Substitutions in a nanobody against an addiction module antidote protein

The target is an addiction module antidote protein from Sphingomonadales.

Target sequence: MRIECLARRAELQELPDQAVRAVRALRRWVAARGTGRCTMDSLRAQLGCLRAAVHLQLLLEEVGAAWPEPFSVSPPCCPRLSHDETTLAGMLSLAAAADRPGFDRLLSDLLAEDVRERLYHSARVLSGVLPA

Starting nanobody, numbered sequentially along the chain: QVQLQESGGGLVQAGGSLRLSCTTSGFTSSYGALSWFRQAPGEEREFVGAINLGNDRTDYADSVKGRFTISRDNAKNTFYLQMNSLKTEDTAVYYCAKAELNFNPRVDGFYDYWGQGTQVTVSS

Folding the sequences together gives this model.
């Protein structure tokens, strides 16, 4: 096995339903943007709710603007998570649990405090508009 | 307003070298990526290489790796593509581009701003 001996990546189906929806929506949002299609239409179709689509788009834009390296996104049909998709799923789970210390531990090596504050609040809002 | 302008294209013999420049202005974020893409007649636009603005790390398409080098000079707001060991297959219009969001840097749809392009022709 090559260097991917880390390579048992988490599988999409192992995530809570809310995180599965967010990761699938992310993948479709990236694909839509990459082909010039309407990203909001993509998010609305994936999430079934305009409020959820608006808040996920805000979160994704904040992530994209702040990520220190390119955020790795898997193809839409991939059953496995990239490292960054796993981080995003963790962000959503920790925000849904109102676990700010856990959120900081996940991201402190990657993102500065002011960025983590903005992302935490955006993820909290999103968790309130996605079905639990 | 973000502006990008390429220069330095031209005709060069196979095995030769050429350096392209992209003058940049109006950036509102220190994050994202600057990249070079190229397009030969009748072909889809192809990723050449990118530099991540947050940490200056570079990424290259396999077809140019080891022959092309990206660098930048922030004092001159200029971003470069040094092309060595040129092949006839490198003939294309070369574009510089800027992405604001740090997602798929190899995909042209993620690039928000584009230069006009500069022609590179490699003769045998």

All structures and binding outcomes here are computed predictions, with no experiment behind them.

The F103Y variant of the binder is predicted to engage the target about as strongly as the starting design, which remains the incumbent, or best design so far. In CDR3, F103 rests against target W29, V30, G64, F71 and V73. Tyrosine trades V30 for L60 and hydrogen-bonds to the L60 backbone, while binder R57 loses its packing against target E69.

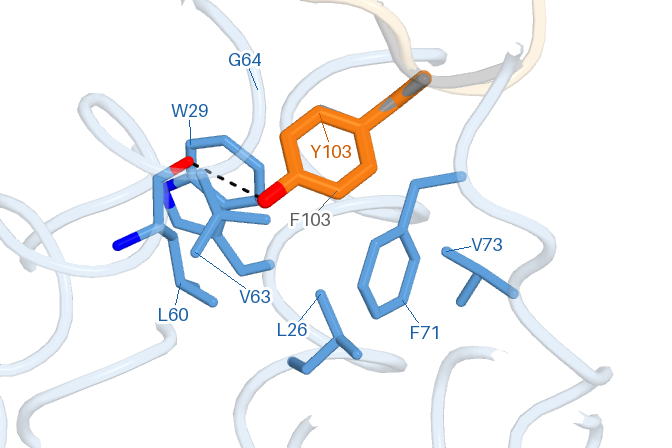
F103Y, with the old side chain in gray, the new one in orange and target residues, including W29, L60 and F71, in blue. Here and below, any dashes link polar atoms that lie close in one sampled model; a bond that most other predictions lack is treated as absent in the text.

Together, G54R and F103Y are expected to improve binding, and both are carried forward. In CDR2, G54 has no stable contact, whereas arginine reaches target P68 and hydrogen-bonds to the A66 backbone. Binder Y103 again bonds to target L60. Since F103Y alone is neutral, the arginine probably supplies the gain.

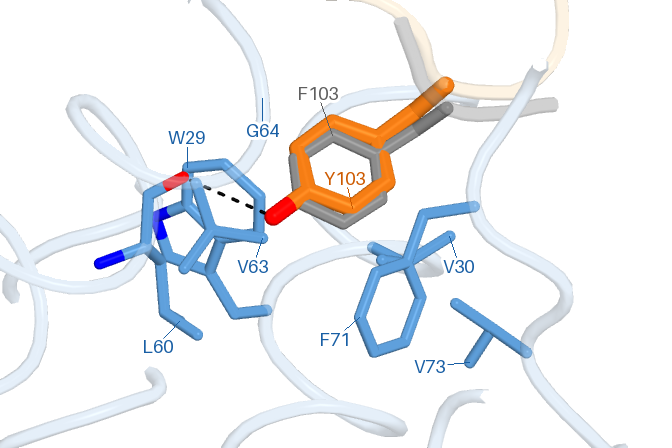
F103Y among target W29, V30, L60, G64, F71 and V73.

With V107D, predicted binding holds steady, and the incumbent stays. This CDR3 valine touches target G34, but aspartate finds no lasting partner, which suggests that the valine contact contributes little.

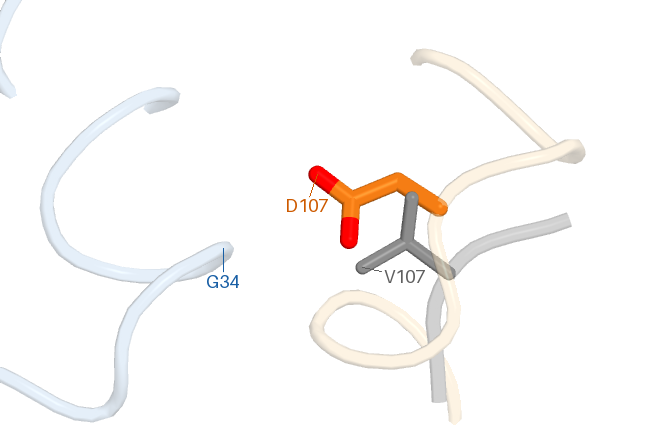
V107D shown with target G34.

With G109E in CDR3, the target is modelled as less well engaged than by the incumbent. Glycine only grazes target R33 and G34, while glutamate lies against G34 without forming a salt bridge to R33. The contacts do not explain the decline, though the loop may need glycine's flexibility.

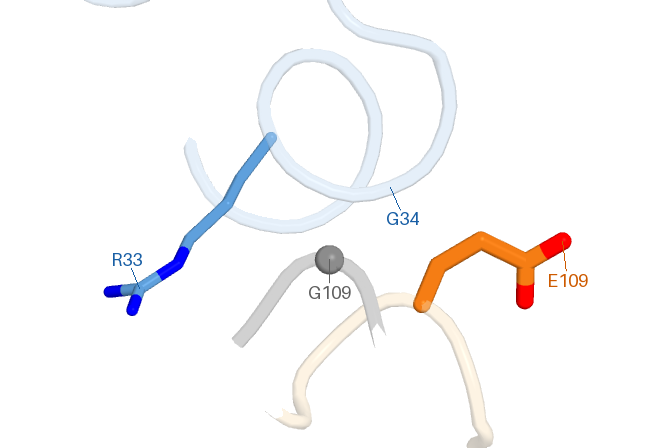
G109E beside target R33 and G34.

The main point about Y103H is that it greatly weakens the predicted interaction. Tyrosine fits among target W29, G64, F71 and V73 and bonds to the L60 backbone. The histidine variant cannot be placed reliably, so its contacts are unknown. A smaller, more polar ring plausibly fills this hydrophobic site poorly.

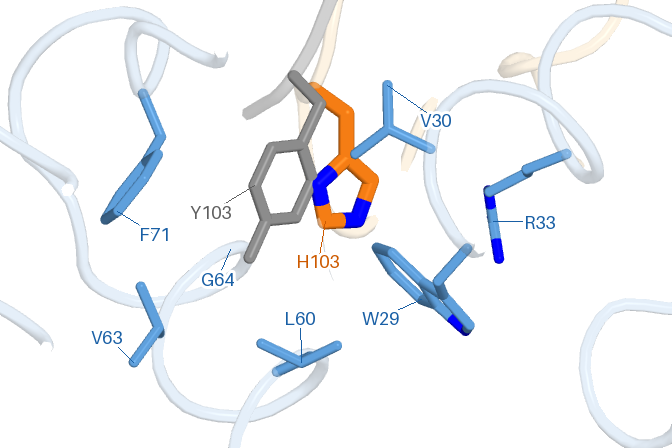
Y103H laid onto the earlier design's pose, with target W29, L60, G64 and F71.

The F110Q variant is predicted to engage the target far more strongly than the incumbent and replaces it. The CDR3 phenylalanine lies against target V30, R33 and G34. Glutamine instead hydrogen-bonds to the V30 backbone and to R33, with a backbone hydrogen bond to R33 as well, so this stretch of helix appears to suit a polar partner. Binder Y103 also gains a bond to the target G64 backbone, although binder N102 loses those to target W67 and E69.

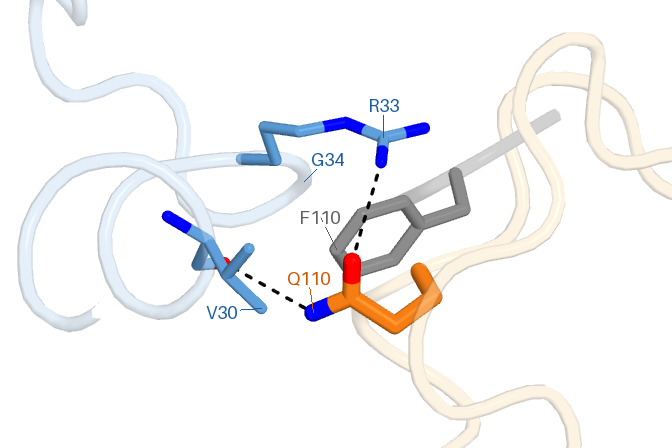
F110Q beside target V30, R33 and G34.

The paired CDR3 substitutions L101Q and N102H are expected to weaken binding severely. Leucine contacts target W29, R33, E61, G64 and A65; glutamine hydrogen-bonds to R33 but gives up W29 and A65. Histidine preserves the backbone pairing of N102 with target G64 and F71, yet binder N104 loses its own pairing with F71. Lost hydrophobic packing may matter, but the two effects cannot be separated.

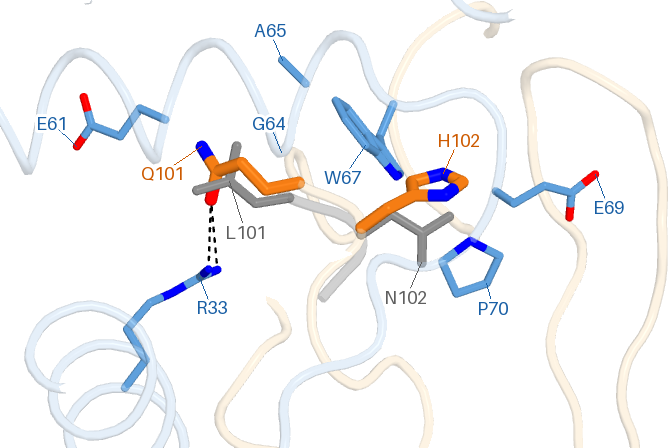
L101Q and N102H with target R33, E61, G64, A65, E69 and P70.

With P105L, computed binding weakens. Both side chains rest on target P70, but in the variant binder N102 loses its P70 contact while gaining a bond to the target W67 backbone. Proline restricts backbone motion and may hold CDR3 in a shape that leucine supports less well.

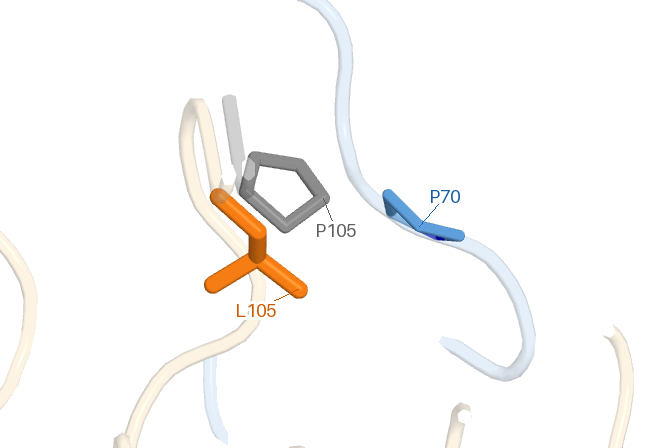
P105L beside target P70.

With V107D in place, now alongside Q110, the target is predicted to be better engaged than by the incumbent, and the substitution is kept. Neither valine nor aspartate makes a persistent target contact here, so the contacts offer no explanation. A substitution that is neutral in one background can evidently help in another.

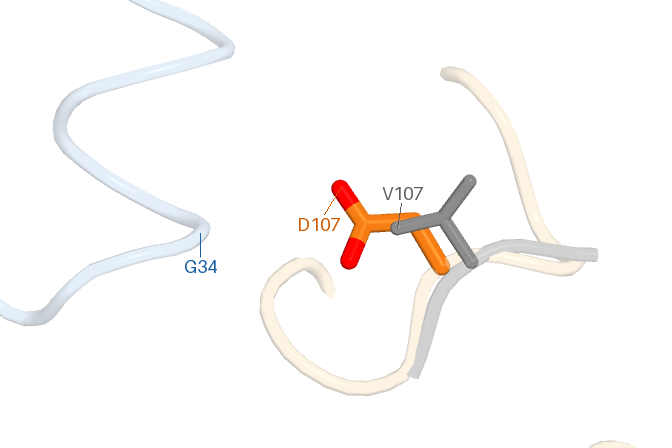
V107D shown with target G34.

What matters about Y31N is that it weakens the modelled interaction. The CDR1 tyrosine leans on target A65, which the shorter asparagine scarcely reaches. A broad ring probably covers this small nonpolar patch better than an amide does.

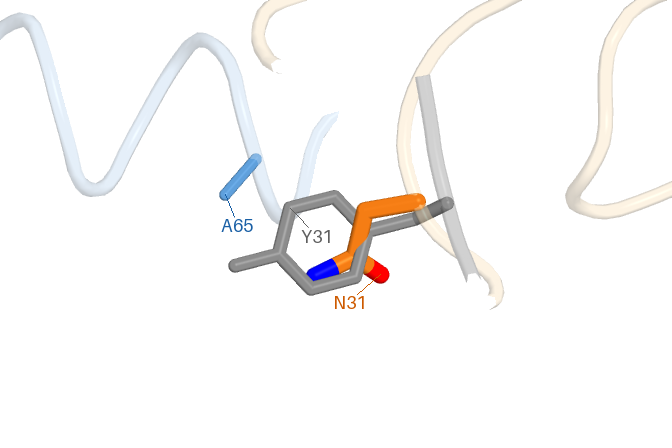
Y31N beside target A65.

The variant combining Y31N and P105L is predicted to engage the target less strongly than the incumbent. The new residues still touch target A65 and P70, respectively, so contact alone seems insufficient. Binder N102 gains backbone bonds but leaves target P70, and binder N55 loses its hydrogen bond to target E69.

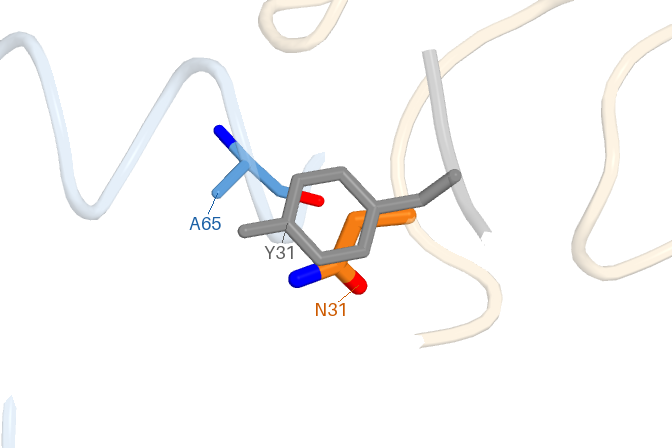
Y31N shown with target A65.

L101Y is expected to weaken binding sharply. Tyrosine retains leucine's contacts with target W29, E61, G64 and A65 and adds R33, while binder N55 loses its bond to target E69. The larger ring may crowd the target helices and shift the binder, although the contacts do not establish this.

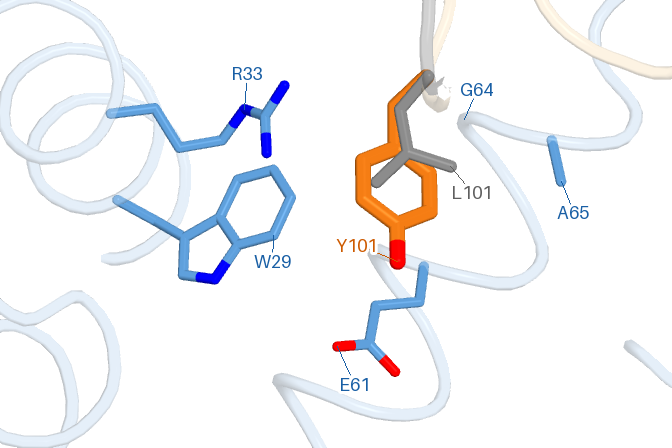
L101Y among target W29, R33, E61, G64 and A65.

With P105L alone on the incumbent carrying D107, predicted binding weakens greatly. Leucine still meets target P70, and binder N102 again exchanges that partner for backbone bonds. In CDR2, R54 and N55 lose their hydrogen bonds to target A65 and E69, suggesting that the proline helps position more than its own loop.

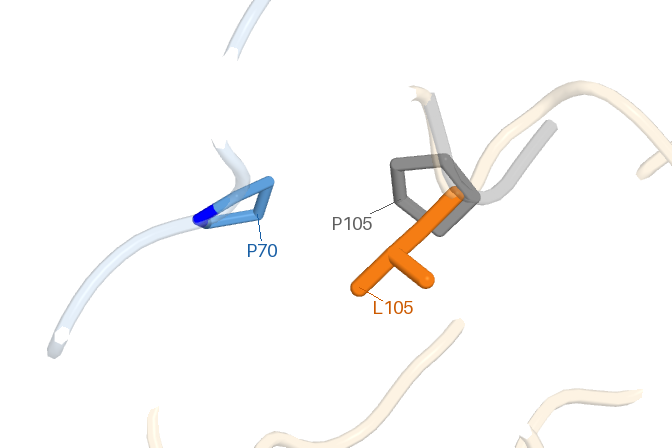
P105L shown with target P70.

With R57K in CDR2, the target is expected to be less well engaged than by the incumbent. Lysine keeps the salt bridge to target E69 but lacks arginine's packing against it. Charge alone seems insufficient, and the flat guanidinium group may provide useful extra surface.

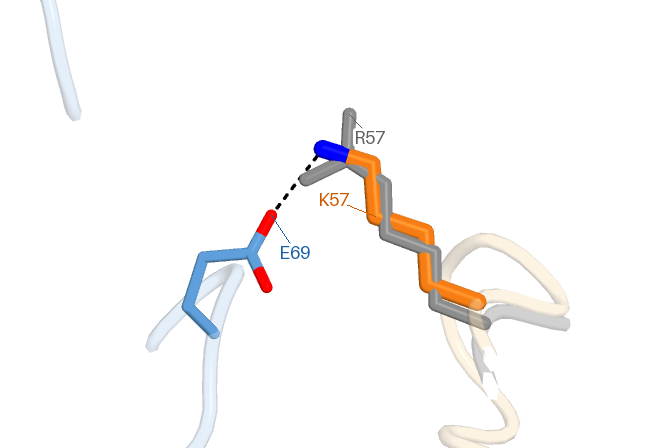
R57K beside target E69.

The thing to know about Y103R is that it severely weakens the computed interaction. The incumbent's tyrosine nestles among target W29, L60, G64, F71 and V73, bonding to the L60 and G64 backbones. No dependable bound arrangement emerges for arginine, whose flexible, charged side chain is presumably ill suited to this nonpolar site.

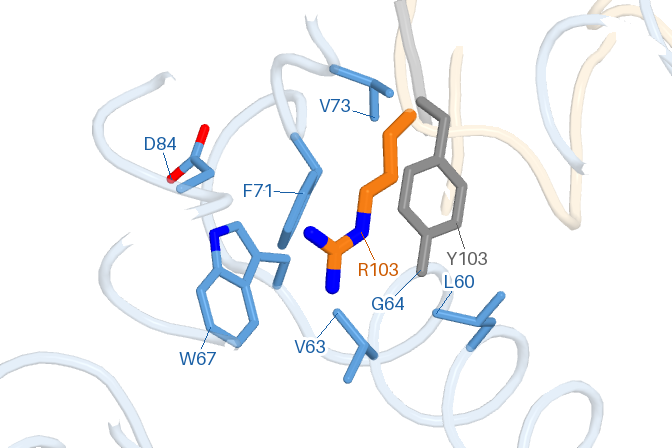
Y103R laid onto the earlier design's pose, with target L60, G64, F71, V73 and D84.

The R54G variant is predicted to engage the target less strongly than the incumbent. Restoring glycine removes the arginine's current hydrogen bond to the target A65 backbone and its contact with A66. Binder N55 also loses its bond to target E69, and binder R57 its packing there. This reversal isolates position 54 and supports crediting arginine with the earlier gain.

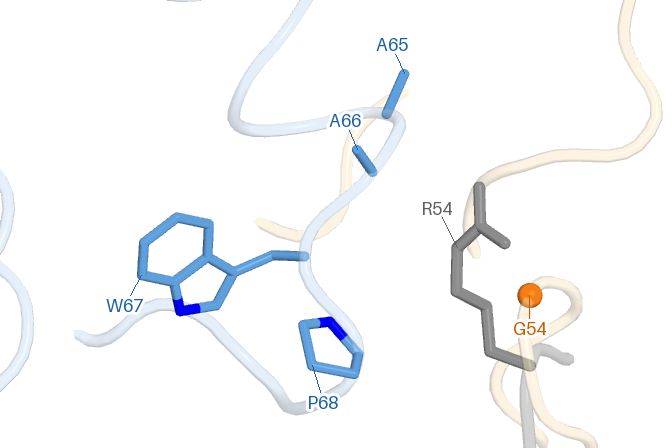
R54G with target A65, A66, W67 and P68.

The best design overall carries G54R, F103Y, V107D and F110Q. It is predicted to bind far better than the starting nanobody, and its interface is modelled with confidence.

Final sequence: QVQLQESGGGLVQAGGSLRLSCTTSGFTSSYGALSWFRQAPGEEREFVGAINLRNDRTDYADSVKGRFTISRDNAKNTFYLQMNSLKTEDTAVYYCAKAELNYNPRDDGQYDYWGQGTQVTVSS

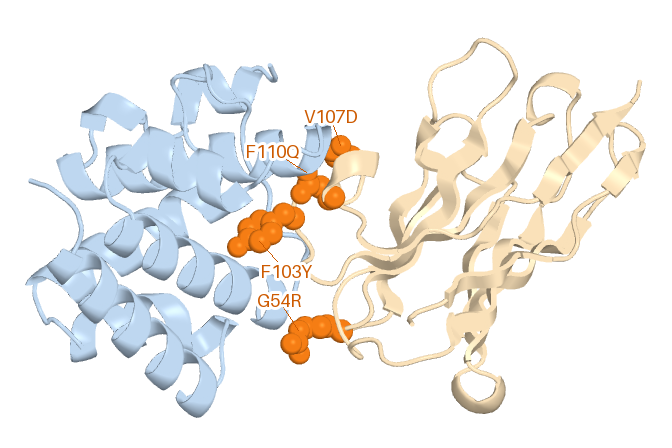
The whole final complex, with the target in pale blue, the binder in pale orange and side chains that differ from the start as orange spheres.

The predictions favor a binder whose CDR3 carries the core of the interface. Position 103 suits tyrosine or phenylalanine against target W29, F71 and V73, and position 101 suits leucine against target W29, E61, G64 and A65. Binder N102 and N104 pair with the target backbone at F71, proline at 105 rests on target P70, and glutamine at 110 offers hydrogen bonds to target V30 and R33.

Around this core, they favor arginine at binder position 54 to reach the target backbone near A65, arginine at 57 and the existing N55 to engage target E69, and tyrosine at 31 to cover target A65. Aspartate at binder position 107 helps in the Q110 background without a steady contact. In the binder, they disfavor histidine or arginine at 103, tyrosine at 101, the Q101 and H102 pair, leucine at 105, glutamate at 109, and the smaller replacements tried at 31, 54 and 57.